A tryptophan on a strand of the target, met by the binder's CDR3, was the landmark of this site, while a second tryptophan lay against CDR1 and CDR2. The target was an ASCH domain-containing protein from Eubacteriales, possibly a single domain of it, and the binder was a 126-residue nanobody.

Target sequence: MKEGYKLEDTIILNGKVGWVNTGDDADSIIGIQNIQKVKRFSGEEIVVSNDGFAFSKEMESRCGWLDRYASIQMLTGDTPIDMDHIDETKIVSMEGITESEYYHRYSDYTGYLWTEEEFKCGGHDLLKILEGNMGKYIHIEIELYSRC

Starting nanobody: QVQLQESGGGLVAAGGSLRLSCAASGNLLVFRIVGWYRQAPGKERELVASIKPNGNTNYADSVKGRFTISRDNAKNTVYLAMASLKPEDTAVYYCAASRGRAVYPGPDPLELYEYWGQGTQVTVSS

This is the structural model for those sequences.
């Protein structure tokens, strides 16, 4: 328990790192595939899209990512993560203030735009971490806290 | 640093077929989009075909029904199968890729692609 903070939610994700369609024909963002439901501390389940859990979008819009302190535990592997036999010595942990930043990239010549995103916990960019694990199986537990 | 290498170009008679390959030195899955561009002498580089990780494809009107883009993630390779080739298909063909998110409705802009191969020549004789 973090001093001066109240646990608001725990988000548990288990699946495969990959590209997830956001419902836009041309647009996909990094996320967790092969996941049907997201378990939460309250017992409420989030039904994800057919394509999986679009990480930054779902965390911001449905899980209350902004203005939190987060504690994150993650484990990756080349095969599905066995929930009954987790090697705790292999868990990668991070914690800190949650942040999101969006910035545009464009061509001065054409005026064409796209968006890049940073999605951080304690200075660690989670989207880059997931990108580095594309195609691997992953188990993530996220505790979200708010200030008392 | 990821590198892209094209192969499979060459000389072919009109009506013939070729299959181009684009091998990535790293994990192809990190790319949000991979595409083939071509450039004939004196012309601007133009999109031929593109493919996203979910299998969605886009083709230039001039090649629809004749060209097929595909990817093999296990081999880190993207292919361009070219059939019913015409002399106007003669060009240097480039493989290109980007890790960036596309949030724009419309054709993939050239500037979206951060990584480019060296090109492979395709020549279609009449």
């Amino acid at each position: 328990m973090k001093e001066g903070y109240k646990l608001e939610d725990t988000i548990i994700l288990n699946g495969k790192v990959g590209w997830v369609n956001t419902g836009d024909d041309a647009d996909s963002i990094i996320g967790i595939q092969n996941i049907q439901k997201v378990k939460r501390f309250s017992g409420e389940e989030i039904v994800v899209s057919n394509d999986g859990f679009a990480f930054s979008k779902e965390m911001e819009s449905r899980c209350g990512w902004l203005d939190r302190y987060a504690s994150i535990q993650m484990l990756t592997g080349d095969t599905p993560i066995d929930m009954d036999h987790i090697d705790e010595t292999k868990i990668v942990s991070m914690e800190g203030i949650t942040e999101s930043e969006y910035y545009h990239r464009y061509s001065d010549y054409t005026g064409y735009l796209w968006t890049e995103e940073e999605f951080k916990c304690g200075g660690h960019d989670l989207l880059k971490i997931l990108e580095g694990n594309m195609g691997k199986y992953i188990h993530i537990e996220i505790e979200l806290y708010s200030r008392c | 640093q990821v590198q892209l290498q094209e192969s499979g170009g060459g000389l072919v008679a009109a009506g013939g077929s070729l299959r181009l390959s684009c091998a990535a030195s790293g994990n192809l899955l990190v790319f949000r989009i991979v595409g083939w561009y071509r450039q004939a002498p004196g012309k601007e580089r133009e999109l031929v075909a593109s493919i996203k990780p979910n299998g969605n494809t886009n083709y230039a009107d001039s090649v629809k029904g004749r060209f097929t883009i595909s990817r093999d993630n296990a081999k880190n390779t993207v292919y361009l199968a070219m059939a019913s080739l015409k002399p106007e298909d003669t060009a240097v063909y480039y493989c290109a890729a980007s890790r960036g998110r596309a949030v724009y409705p419309g054709p993939d802009p050239l500037e979206l692609y951060e990584y480019w191969g060296q090109g492979t020549q395709v020549t279609v004789s009449s």

All structures and changes in binding here were predicted by computation, and none was observed experimentally. Numbering runs sequentially along each chain, not by an antibody scheme. Substitutions were always in the nanobody, and each step was compared with the parent, the best design up to that point.

Step 1 combined N27R and L29I in CDR1 with P109N in CDR3. N27 had hydrogen-bonded to the backbone of target M134, L29 had rested on M134 and bonded through its backbone to target W19, and P109 had lain against target Y112. The variant was a poorer predicted binder and was dropped. It could not be placed reliably on the target, so the responsible substitution remained unknown.

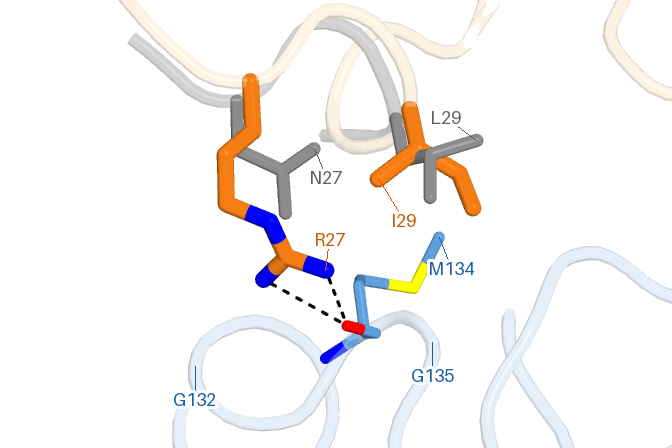
N27R and L29I near target G132, M134 and G135, with old side chains gray, new ones orange and target residues blue. Only one of the repeated predictions is pictured each time, with dashes for its possible hydrogen bonds; the text follows the consensus of the predictions, so the two can differ.

Step 2 made G106I at a CDR3 glycine that only grazed target Y112. This was predicted to be neutral, and the parent stayed. The pose shifted, but the isoleucine found no lasting contact.

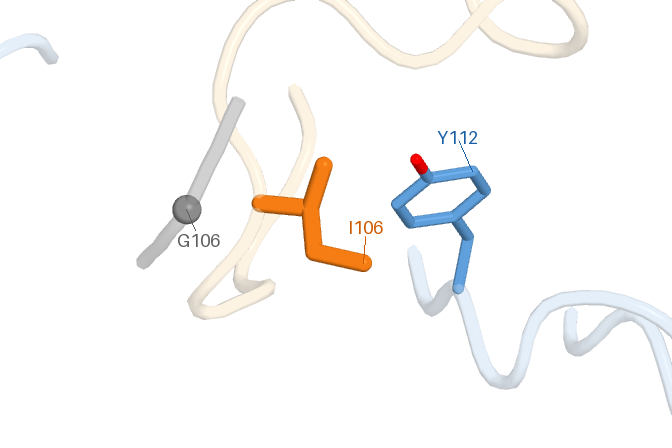
G106I beside target Y112.

Step 3 brought G100R, A102P and P109F into CDR3. G100 had no stable partner, A102 brushed target A26, D27 and W114, and P109 sat on target Y112. The set was computed to be strongly favorable and became the parent. R100 lay against W114, F109 kept Y112, and P102 lightly touched target L113 and W114. The backbone of nanobody R101 also gained hydrogen bonding to target T115. Covering the tryptophan with a long side chain and stiffening the loop with P102 may both have helped, but no substitution was isolated.

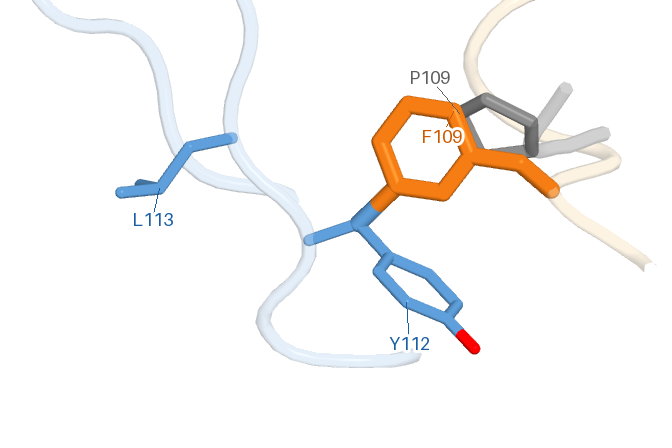
P109F with target Y112 and L113.

In step 4, V30I in CDR1 accompanied Y104H and F109I. The old residues had packed against target E131, L113 and Y112, respectively. Predicted binding was about unchanged, and the parent was retained. I30 additionally reached target M134, but H104 had no steady partner, I109 merely skimmed target T110 and L113, and nanobody V103 left target T115. A gain in CDR1 may have offset losses in CDR3.

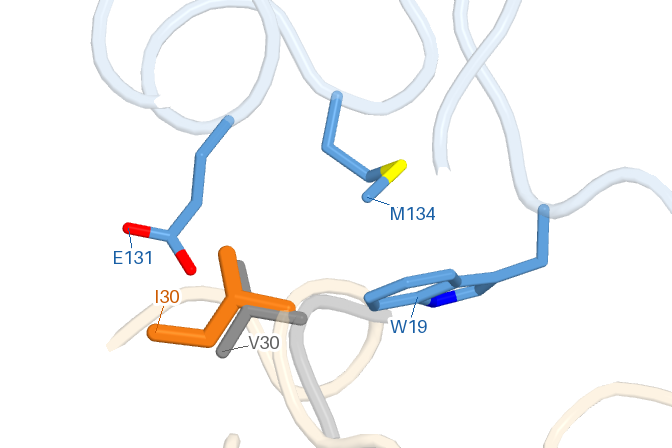
V30I among target W19, E131 and M134.

Step 5 tested F109W alone, enlarging the ring that lay on target Y112. It was predicted to be neutral and was not kept. The tryptophan held Y112 and added target T110, while nanobody V103 lost target T115. The larger ring apparently fitted without net benefit.

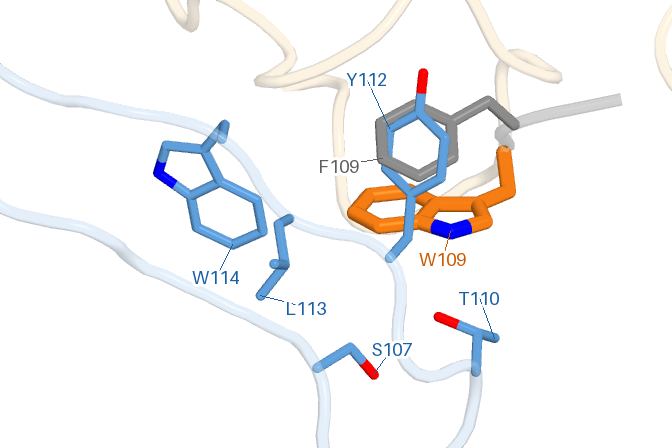
F109W with target S107, T110, Y112, L113 and W114.

Step 6 joined V30I and G106I with K52F in CDR2. V30 had touched target E131, K52 had touched target A26, and G106 had no regular contact. This design was predicted to bind more tightly and replaced the parent. I30 and F52 kept the same partners and I106 had none, while nanobody R101 and V103 lost some contact with target T115. The contacts did not explain the gain, though a nonpolar ring plausibly suited the alanine better than a charged lysine.

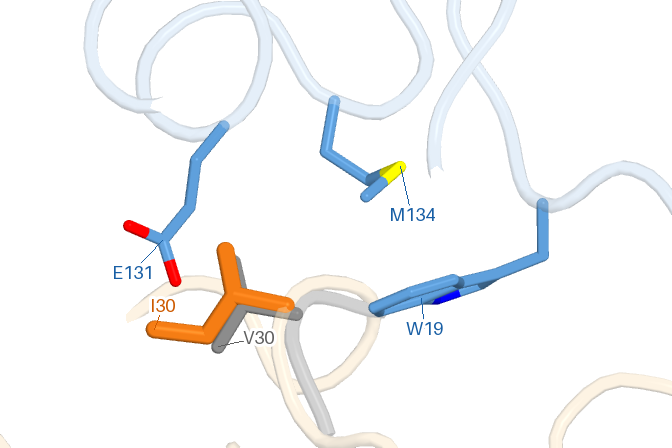
V30I beside target W19, E131 and M134.

Step 7 comprised L29Q, R101K and Y104F. L29 had engaged target W19 and M134, R101 had a salt bridge to target D27 and backbone pairing with target T115, and Y104 had grazed target Y112. The combination was computed to be neutral and was set aside. Q29 kept the backbone bond to W19 but lost M134, K101 preserved the bridge and pairing, and F104 settled on target L113. Lysine seemed able to supply the positive charge facing D27.

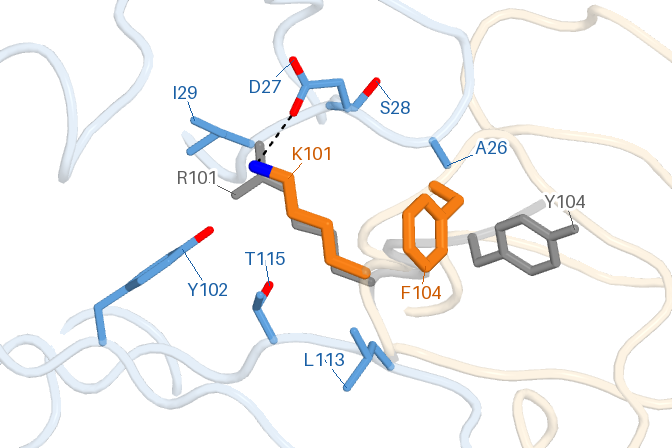
R101K and Y104F near target A26, D27, S28, I29, L113 and T115.

Step 8 was P107V, at a CDR3 proline with no consistent target contact. The result was a better predicted binder and was carried forward. The valine made no steady contact either, but nanobody R101 gained a hydrogen bond to target T22 and packing against target I29, and F109 traded target T110 for W114. Removing the proline's backbone constraint probably let the loop seat its other residues better.

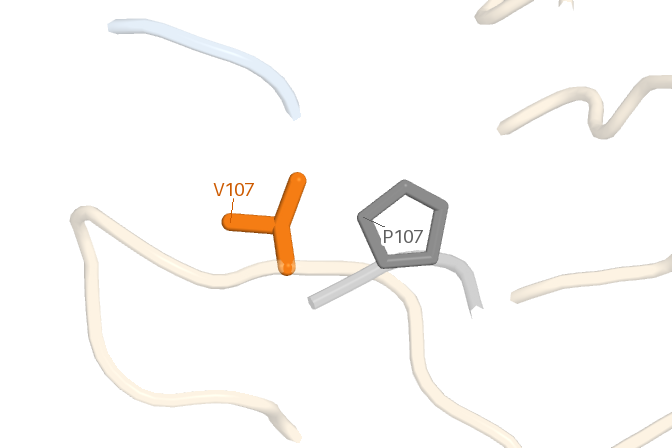
P107V, with the old binder overlaid on the new pose and no target residue close enough to draw.

Step 9 introduced R32N and V34L in CDR1 and P105S in CDR3. R32 had lain on target W19 and hydrogen-bonded to the backbone of target S28, whereas V34 and P105 had no stable partners. The variant was predicted to bind more weakly and was discarded. N32 still touched W19 but lost S28, probably for lack of reach. L34 stayed unengaged, and S105 brushed target D24 and A26. Nanobody N54 and R101 lost their hydrogen bonds to target D25 and T22, respectively.

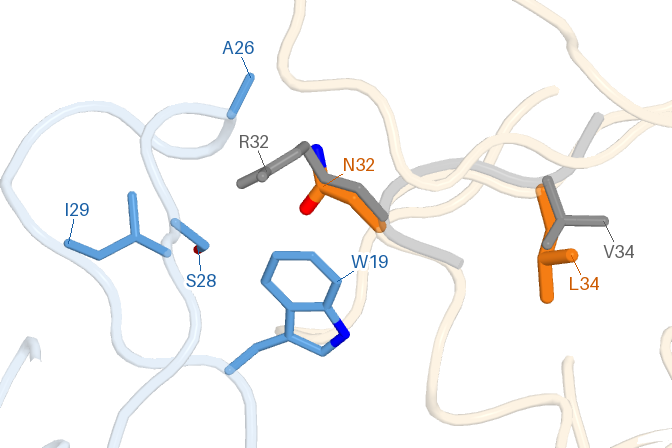
R32N and V34L near target W19, A26, S28 and I29.

Step 10 made P102A, I106V and L112S in CDR3. P102 had skimmed target L113 and W114, I106 by now rested on target Y112, and L112 packed against W114. The set was predicted to be strongly deleterious, and the parent stood. All the new residues touched Y112, and S112 no longer covered W114. Swapping leucine for a small polar residue beside that ring was a plausible cost, as was loosening the loop at 102, but the effects could not be separated.

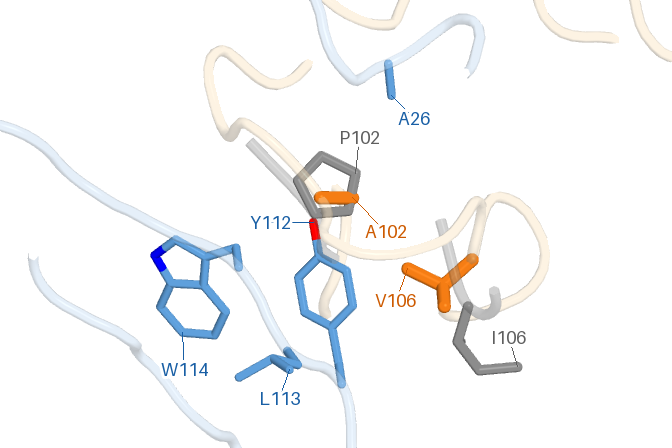
P102A and I106V with target A26, Y112, L113 and W114.

Step 11 grouped P53Y in CDR2 with I106V and E111D. P53 had contacted target W19, I106 had contacted target Y112, and E111 had both packed against and hydrogen-bonded to target S107. This was computed to be unfavorable and was not adopted. Y53 reached W19 and target S28, but V106 only grazed Y112, and D111 kept the bond without the packing. Nanobody N54 and R101 again lost their bonds to target D25 and T22. The shorter CDR3 side chains may have fitted less closely, or the tyrosine may have displaced CDR2.

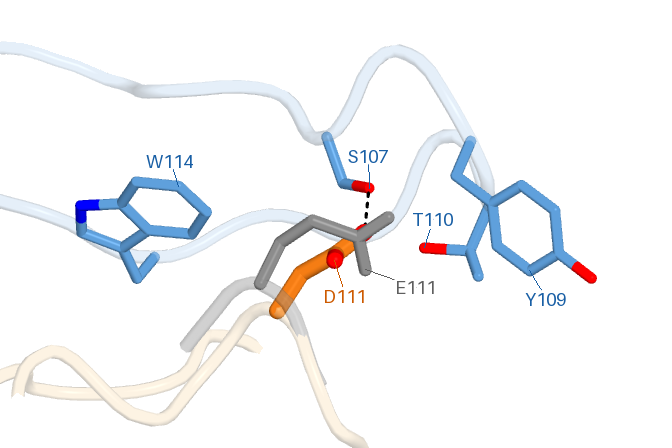
E111D with target S107, Y109, T110 and W114.

Step 12 applied R32N by itself to the arginine spanning target W19 and the S28 backbone. It gave a poorer predicted binder, leaving the parent in place. N32 retained W19 but not S28, and nanobody R101 lost target T22 while gaining a salt bridge to target E117. Arginine's length and hydrogen-bonding tip therefore appeared to matter, and this substitution could have accounted for step 9.

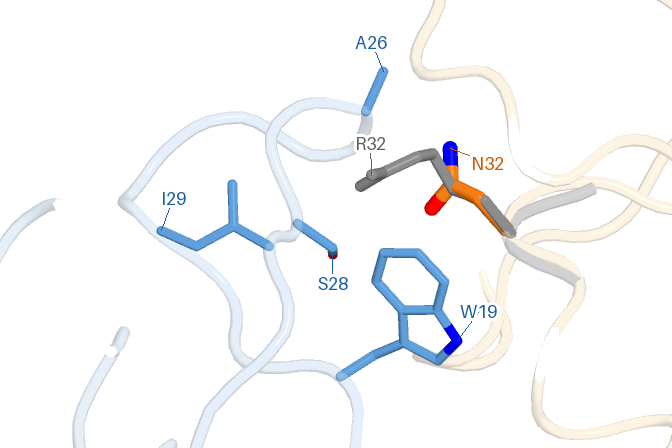
R32N near target W19, A26, S28 and I29.

Step 13 combined I30V, R32T and F109L. I30 had touched target E131 and M134, R32 had engaged target W19 and S28, and F109 had spread across target Y112, L113 and W114. The design was predicted to bind much more weakly and was dropped. V30 kept its partners, but T32 lost S28, L109 held only L113, and nanobody E111 lost its bond to target S107. Weakening CDR1 and CDR3 together likely compounded the cost.

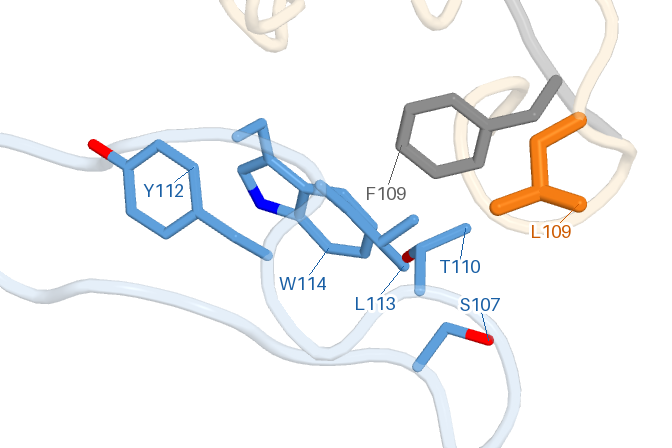
F109L with target S107, T110, Y112, L113 and W114.

Step 14 made R32Y, V103I and F109N. R32 had contacted target W19 and S28, and F109 the target stretch from Y112 to W114. V103 had paired its backbone with L113 and packed against L113 and W114. The combination was computed to be strongly unfavorable and was not kept. No dependable pose emerged, so the contacts offered no explanation, although a polar asparagine would be expected to suit that nonpolar patch poorly.

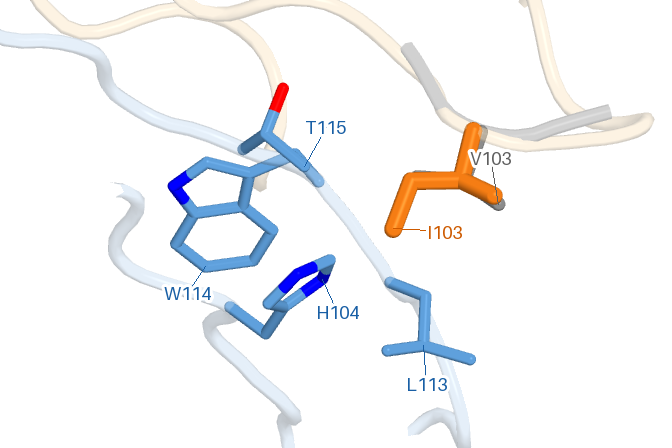
V103I with target H104, L113, W114 and T115.

Step 15 brought together I30V, P53L and F109V. I30 had lain against target E131 and M134, P53 against target W19, and F109 against target Y112, L113 and W114. This was a far poorer predicted binder, and the parent remained. V30 kept only M134, L53 still met W19, and V109 kept only L113. Lost coverage of the target's aromatic rings may have contributed, though position 109 was not changed alone.

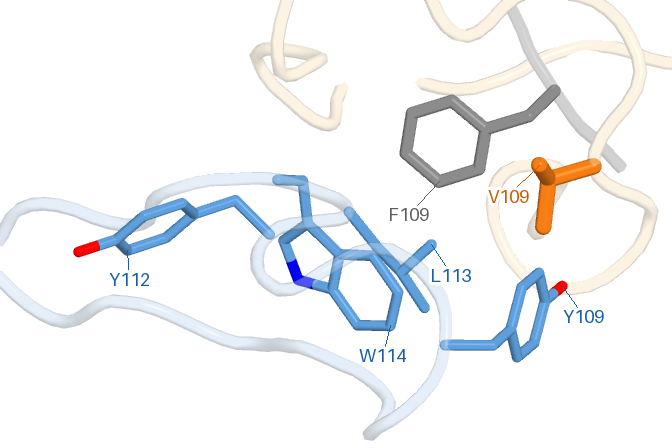
F109V with target Y109, Y112, L113 and W114.

The best design overall came from step 8 and carried V30I, K52F, G100R, A102P, G106I, P107V and P109F. It was predicted to bind much more tightly than the starting nanobody, with moderate confidence in the modelled interface.

Final nanobody: QVQLQESGGGLVAAGGSLRLSCAASGNLLIFRIVGWYRQAPGKERELVASIFPNGNTNYADSVKGRFTISRDNAKNTVYLAMASLKPEDTAVYYCAASRRRPVYPIVDFLELYEYWGQGTQVTVSS

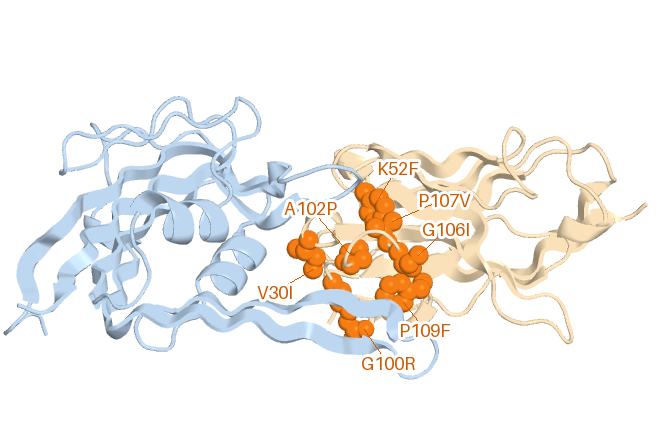
The final complex, with the target pale blue, the binder pale orange and side chains that differ from the start as orange spheres.

The predictions favored a CDR3 that covered target Y112, L113 and W114, using nonpolar side chains at nanobody positions 103, 106, 109 and 112, plus arginine at 100. Phenylalanine or tryptophan suited 109. Isoleucine was tolerated there in one earlier combination, but leucine, valine and asparagine appeared only in poorer predicted binders. Valine was preferred to proline at 107, and a positive side chain at 101 complemented target D27.

Around target W19 and S28, the clearest predicted preference was for arginine at nanobody position 32. The best design also placed I30 against target E131 and M134, and F52 against target A26, though neither was tested alone. The predictions argued against shortening R32 and, less directly, against shrinking I106, E111 or L112, or replacing P53 with a bulkier residue.